The target is an EexN family lipoprotein from Sphingopyxis.

Target sequence: MTLAIAVTLAACGRSEPRSLQYFESHLEEARDIVAACEDDTHRGDECQNASIAVETAEAREKFKRFRGK

Starting nanobody, with both chains numbered sequentially rather than by an antibody scheme: QVQLVETGGGLVQPGGSLKLSCAASGSISKFSAYGWYRQAPGKQRELVATMTSHGVILSEDSVKGRFTISRDNAKNTVYLQMNSLKPEDTAVYYCNADVRSVGSEEYWGQGTQVTVSS

Folding the sequences together gives this model.
């Protein structure tokens, strides 16, 4: 379910999806959005943006762990 | 269960090139990330290059500009193009894949030997 109430009350700026850059700096929120998208409780461009941010962050963590010597 | 099989390893002279392939028995479109690791004798396994499902690529600094990770979803195959090979690139190379949406499962190939020697 979308935030239908927000559509009627938040006419200014409400329809813009949070950006990739936003999710890259808000990873806990990004993970919540990914989970909601997998459940179909959230839809739209935020799903891709959040997924990209989470996957990229996890790839960076792997490099920190597996830096060779 | 998904199986990963590496091919394309071998013996090559310094400055030479090799292209490794990693064929998956199932669709690779469900993986959250693909990676190439390597392990030289007596050393820890290291991550060489990785690609996310959305095509974001990260590479280890010592291979940047020389190694390129890519994929072909239609063939369920991930590649590592290795150019300007050096003796220190000698290792067993392993393909790896993660599936986040299925409970953080991780799959590994059995490895392919790459030897760079004159």

All structures and binding outcomes here were computed, and none was measured.

## Candidate 1

D98V replaced a CDR3 aspartate that formed a salt bridge with target K62. Modeling suggested that the binder lost affinity, so the starting design remained the incumbent. The variant could not be placed reliably on the target. Valine cannot pair with a lysine's charge, which probably explained the loss.

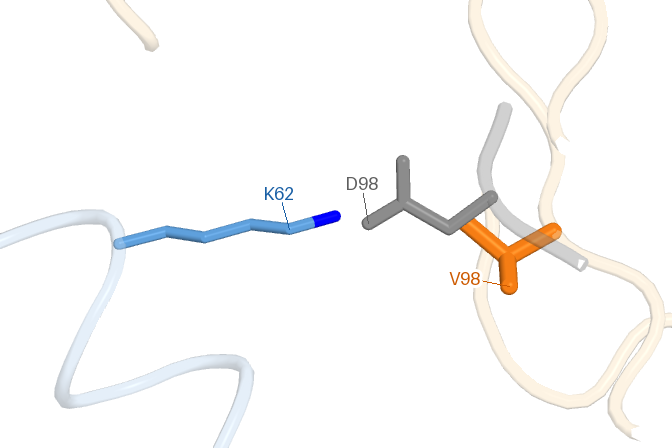
D98V beside target K62, with the old side chain gray, the new one orange and target residues blue, as in all close-ups. Each close-up shows one of several predicted models, with close polar atoms joined by dashes; the text follows the consensus of the predictions, so the two can differ.

## Candidate 2

T52S, L58I, R100K and S101A came together. Binder T52 had rested on target E55 and L58 on target R60 and F63, while R100 paired with target E58 and S101 grazed target E38. Of the two designs, the incumbent was the better predicted binder. No dependable complex emerged, and the cost could not be assigned to any one of these conservative swaps.

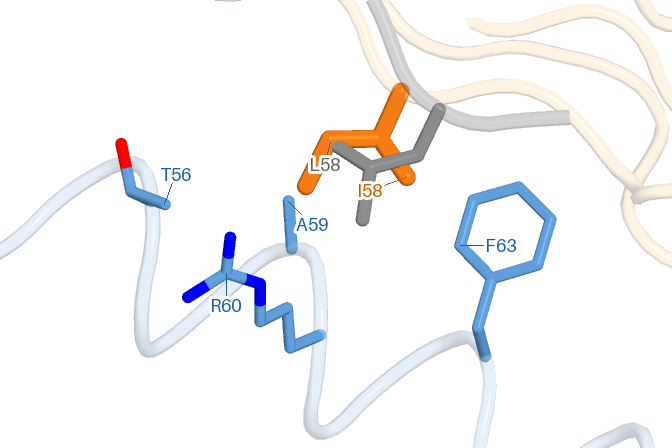
L58I with target T56, A59, R60 and F63.

## Candidate 3

S32E changed a CDR1 serine that lay against target E55. Predicted affinity decreased relative to the incumbent. The variant's position was uncertain, but a carboxylate so near target E55 and E58 would plausibly have been repelled.

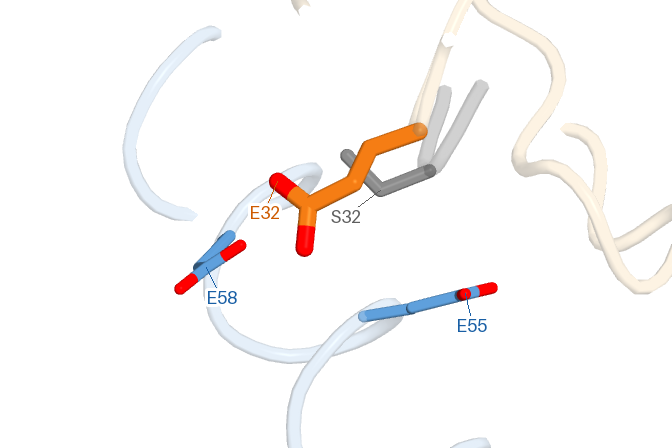
S32E near target E55 and E58.

## Candidate 4

S53G removed the side chain of a CDR2 serine that hydrogen-bonded to target E55 through both hydroxyl and backbone. Modeling suggested that the binder roughly retained its affinity, and the incumbent stayed. G53 kept the backbone bond, while binder H54 gained its own backbone bond to E55 and stopped resting on target S51. That rearrangement may have offset the missing hydroxyl.

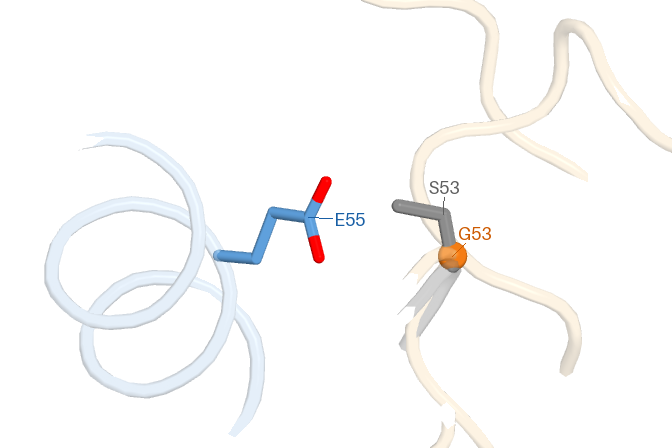
S53G beside target E55.

## Candidate 5

This candidate combined K30T, H54F, D98V and E105R. Binder H54 had sat against target S51 and I52, and D98 had paired with target K62; K30 and E105 had no lasting contacts. Between candidate and incumbent, the prediction favored the incumbent. No clear binding geometry was found. D98V, already unfavorable alone, was a likely contributor.

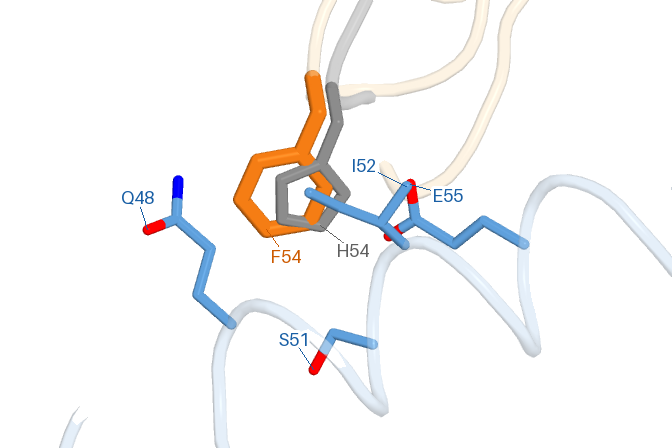
H54F with target Q48, S51, I52 and E55.

## Candidate 6

A33L enlarged a CDR1 alanine that only just reached target K62. Predicted affinity rose greatly, and the variant became the incumbent. L33 nestled against target E58, A59 and K62. Elsewhere, binder Q44 met target G68, and binder E106 gained a salt bridge to K62. Leucine probably filled a gap along the helix, covering A59 and the nonpolar stems of its charged neighbors.

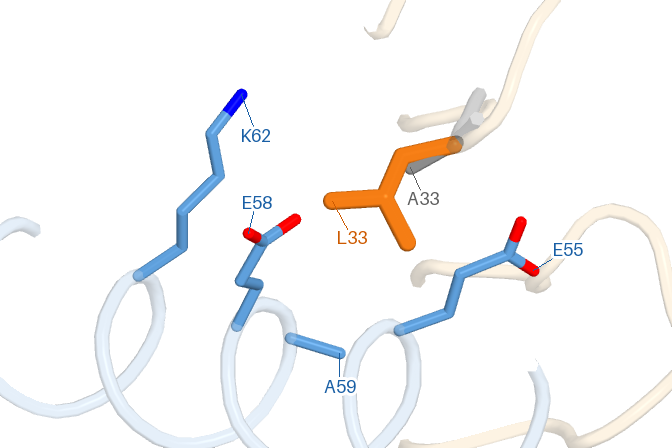
A33L with target E55, E58, A59 and K62.

## Candidate 7

T52R, H54I, D98N and E106D were added to the A33L design. Binder T52 had contacted target E55, H54 had hydrogen-bonded to target S51 and touched I52, and both acids had paired with target K62. Modeling suggested a large loss of affinity, with no trustworthy placement. Neutralizing one acid and shortening the other may have loosened the hold on K62, though the CDR2 swaps could also have been responsible.

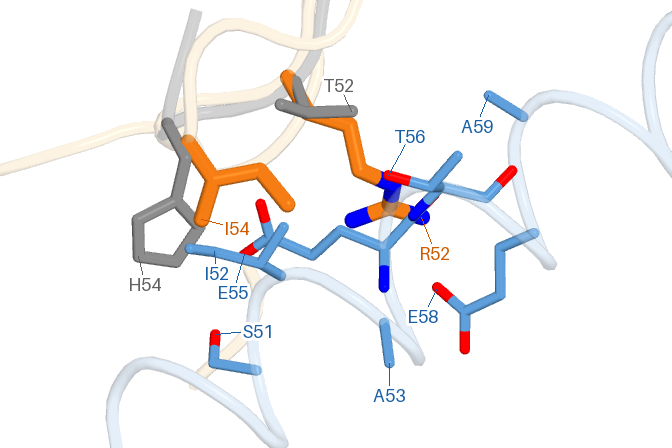
T52R and H54I, laid onto the incumbent's pose, near target S51, I52, E55 and T56.

## Candidate 8

S32I, T50V, L58W and D98M altered the binder's contacts with, respectively, target E55, F63, the A59/R60/F63 patch and K62. Of the two, the incumbent was by far the better predicted binder. The new contacts were unresolved. Losing the D98 salt bridge and crowding target F63 with tryptophan were both plausible causes.

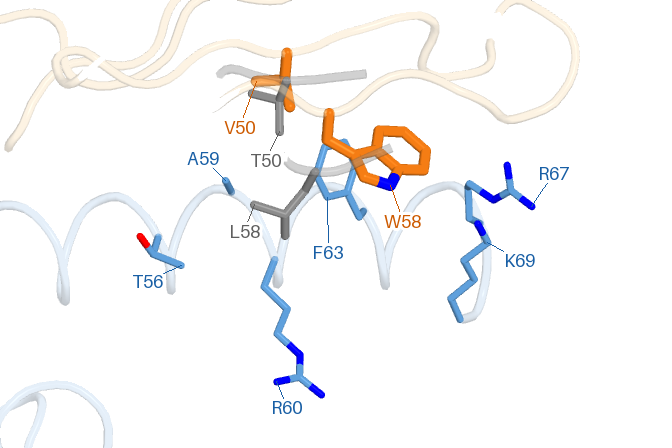
L58W and T50V near target T56, A59, R60 and F63.

## Candidate 9

N96W replaced a CDR3 asparagine that brushed target K62. Computed affinity fell far below the incumbent's. W96 did lie against K62, but binder Q44 lost target G68 and K69, and binder L47 lost its main-chain hydrogen bond to target F66. The large ring seemingly made its local contact at the expense of the framework's fit to the target's terminal loop.

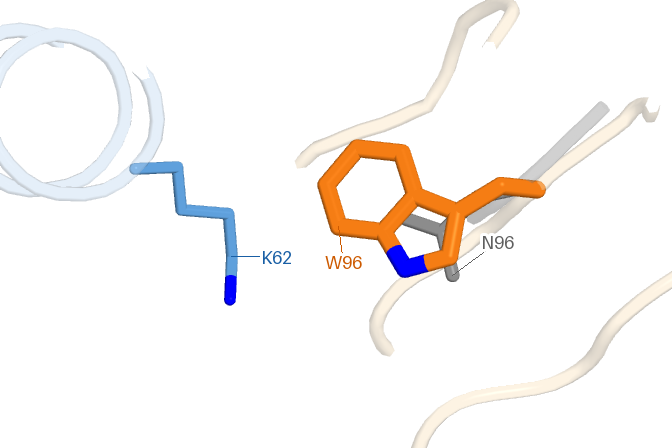
N96W beside target K62.

## Candidate 10

T50W, S53Y, H54M and L58Q reworked CDR2. Binder T50 and L58 had both contacted target F63, while S53 and H54 had hydrogen-bonded to target E55 and S51, respectively. Modeling indicated that the binder lost much of its affinity. No credible arrangement was obtained; the aromatics may have been too large for sites that had held threonine and serine.

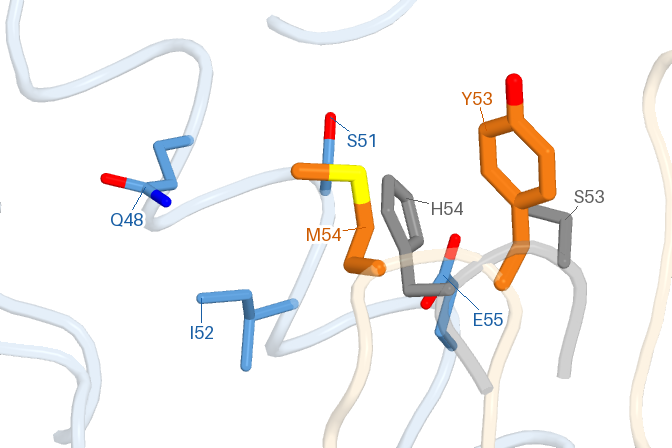
H54M and S53Y with target Q48, S51, I52 and E55.

## Candidate 11

The swaps were L33F, S59D, R100A and E106Q. Binder L33 had covered target E58, A59 and K62, and E106 had paired with that lysine; S59 and R100 merely skimmed target F63 and E38. The prediction strongly preferred the incumbent.

F33 also reached target E55, Q106 lost the salt bridge, and D59 and A100 stayed marginal. Binder H54 switched its hydrogen bond from target S51 to E55, which lost its contact with binder S32 and its bond to the S53 backbone. Phenylalanine may have displaced these neighbors, but its effect was not isolated.

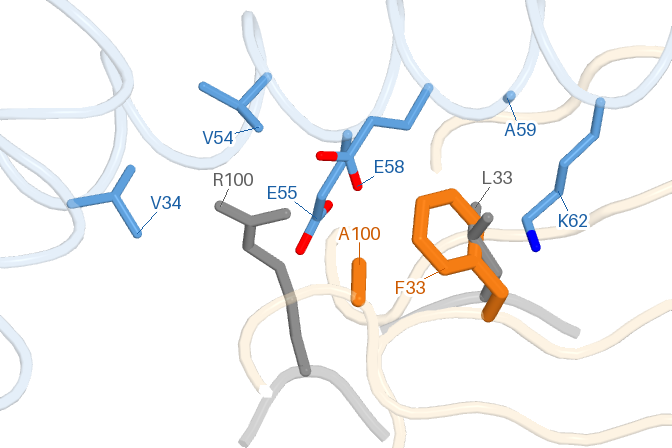
L33F and R100A near target E55, E58, A59 and K62.

## Candidate 12

H54R replaced the CDR2 histidine that hydrogen-bonded to target S51 and leaned on I52. Against the incumbent, expected affinity dropped steeply, and the complex was poorly defined. Although target E55 offered an opposite charge nearby, a long, flexible arginine probably could not reproduce the compact ring's fit.

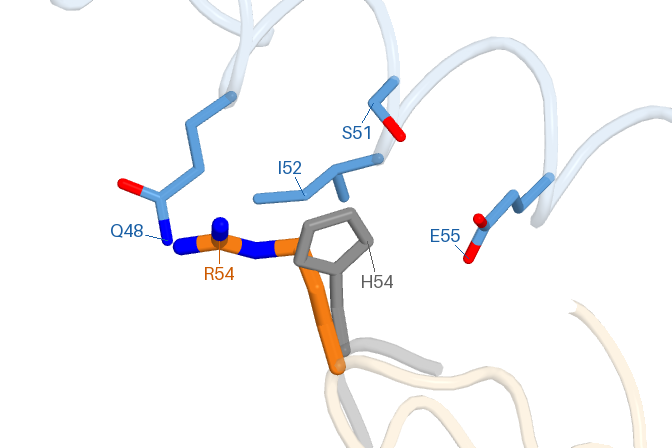
H54R, laid onto the incumbent's pose, with target Q48, S51, I52 and E55.

## Candidate 13

S32T was joined by V99S, S101G and V102R in CDR3. Only binder S32 had a persistent contact, with target E55. Modeling suggested that the binder gained affinity, and all four swaps entered the incumbent. T32 still met E55, G101 lightly touched target E58, and S99 and R102 made no stable contact. These contacts did not explain the gain, and no single swap could be credited.

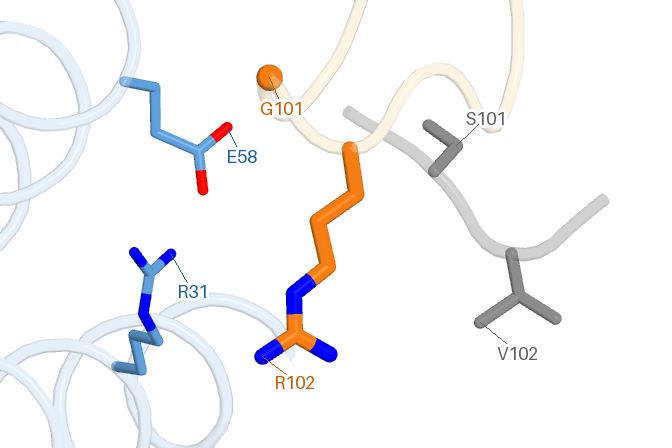
V102R and S101G with target R31 and E58, the earlier binder laid onto the variant's pose.

## Candidate 14

V56L lengthened a CDR2 valine that grazed target I52 and T56. Of the two, the new incumbent was predicted to bind better. L56 settled against target T56, so closer contact brought no benefit, and the contacts left the loss unexplained.

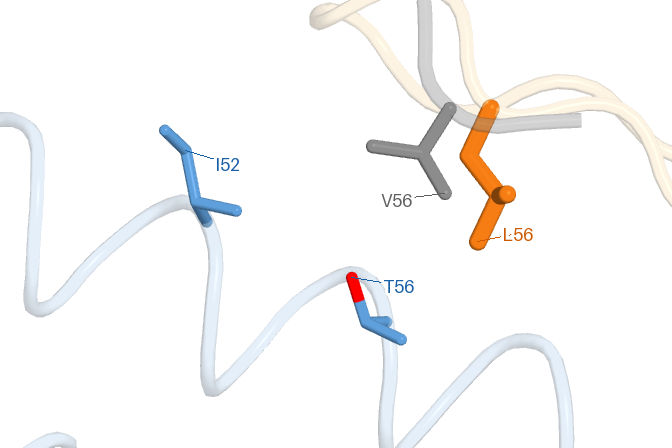
V56L with target I52 and T56.

## Candidate 15

This candidate carried T32S, L33Q, T50I and S53F. Binder T32 and S53 had engaged target E55, L33 had covered target E58, A59 and K62, and T50 had met target F63. Modeled affinity decreased sharply from the incumbent's.

Q33 hydrogen-bonded to target K62 but left E58 and A59, while I50 spread across target A59, K62 and F63. Binder S32 and F53 largely let go of target E55, H54 moved its hydrogen bond there from target S51, and Q44 lost target K69. Giving up the leucine's nonpolar fit and the S53 bonds probably outweighed the additions.

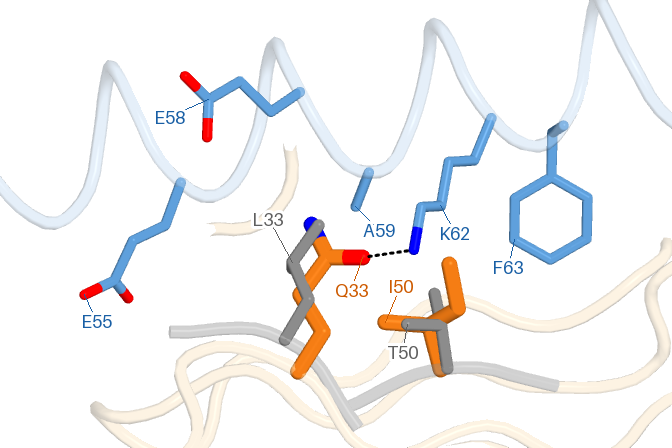
L33Q and T50I with target E55, E58, A59, K62 and F63.

## Candidate 16

N96D put a charge on the CDR3 residue that by then hydrogen-bonded to target K62. Modeling suggested that affinity was about unchanged, and the swap was not kept. D96 formed a salt bridge with K62, while binder E60 lost target F63. With binder D98 and E106 already beside that lysine, another acid perhaps had little to add.

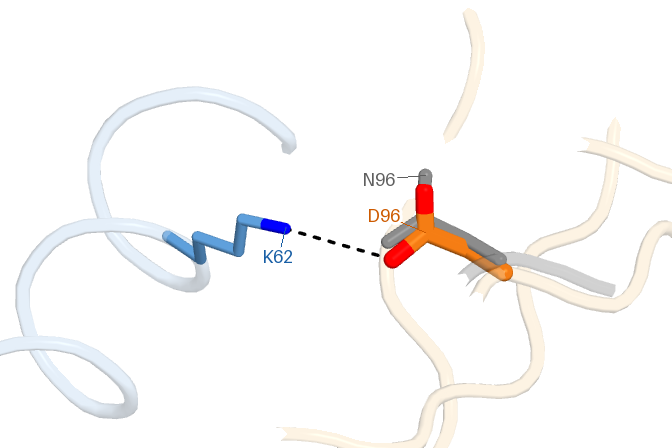
N96D beside target K62.

## Candidate 17

T50M, T52K, S53N and H54K changed the CDR2 residues facing target F63, E55, S51 and I52. Of the pair, the incumbent was much the stronger predicted binder. The variant had no well-defined position. Longer side chains may have spoiled the loop's close fit despite any attraction between the lysines and target E55.

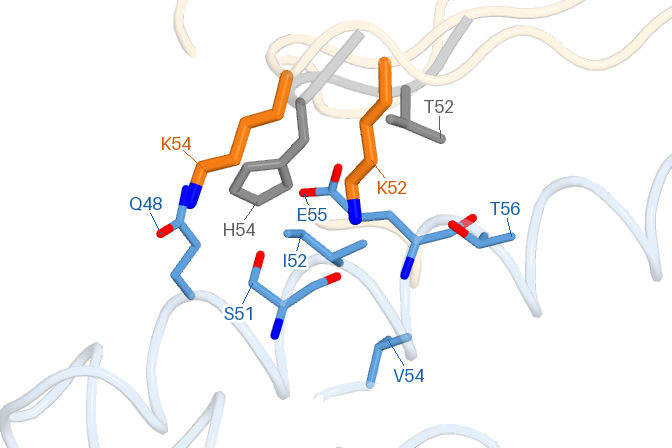
H54K and T52K, laid onto the incumbent's pose, near target S51, I52, E55 and T56.

## Candidate 18

T50Q replaced the CDR2 threonine resting on target F63. Predicted affinity decreased greatly compared with the incumbent. Q50 kept F63, touched target A59 and hydrogen-bonded to its backbone. However, binder L33 lost target E58, L47 lost target K62, and Q44 lost its main-chain bond to target K69. Accommodating glutamine probably shifted the target away from these partners.

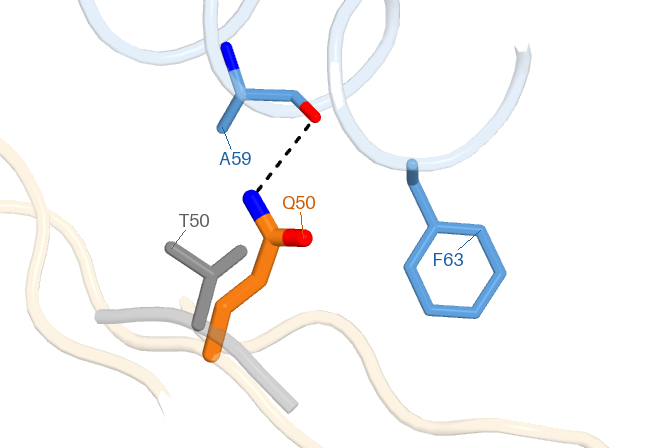
T50Q with target A59 and F63.

## Candidate 19

L33I exchanged the CDR1 leucine on target E58, A59 and K62 for its isomer. Modeling suggested that the binder lost affinity, and the incumbent stood. I33 touched the same residues, but binder N96 lost its hydrogen bond to K62. Branching nearer the backbone may have altered how that lysine was seated.

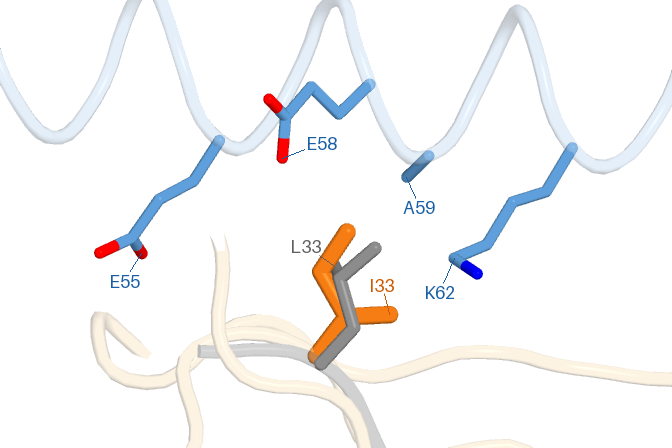
L33I with target E55, E58, A59 and K62.

## What the predictions favored

The best design was candidate 13, carrying S32T, A33L, V99S, S101G and V102R. It was predicted to bind far better than the start, with moderate confidence in its interface.

Final sequence: QVQLVETGGGLVQPGGSLKLSCAASGSISKFTLYGWYRQAPGKQRELVATMTSHGVILSEDSVKGRFTISRDNAKNTVYLQMNSLKPEDTAVYYCNADSRGRGSEEYWGQGTQVTVSS

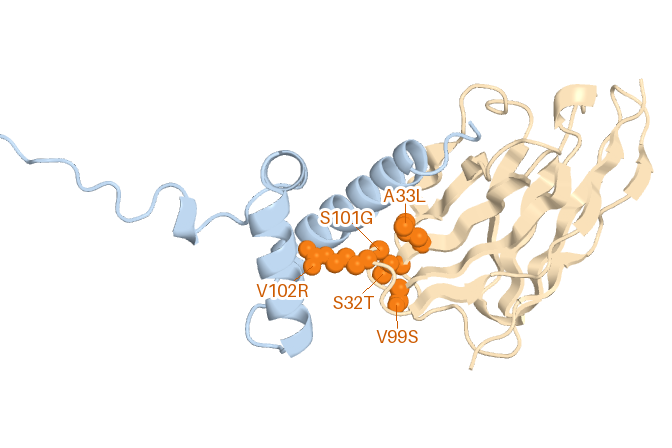
The whole final complex, with the target pale blue, the binder pale orange and side chains that differ from the start as orange spheres.

The clearest preference was for leucine at binder position 33, against target E58, A59 and K62. Alanine and isoleucine did worse there, while phenylalanine and glutamine appeared only in losing combinations. The predictions also favored acidic partners for target K62. Binder D98 was supported by a single swap, whereas E106 was changed only alongside others. Position 96 accepted asparagine or aspartate, but not tryptophan.

Around target E55, the favored binder residues were small and polar: T32, T52 and S53, with glycine tolerated at 53. Histidine at binder position 54 suited target S51 and I52, and valine was preferred to leucine at 56. Target F63 was held by binder L47, L58, E60 and a compact T50. Framework residues Y37, Q44, E46 and L47 met the target's loop from F66 to K69, partly through main-chain hydrogen bonds, though none of them was varied.

The predictions argued against glutamate at binder position 32, glutamine at 50, arginine at 54 and valine at 98, and against rebuilding several CDR2 contacts at once. They also disfavored larger side chains that gained a local contact while loosening the framework's hold on the target's loop.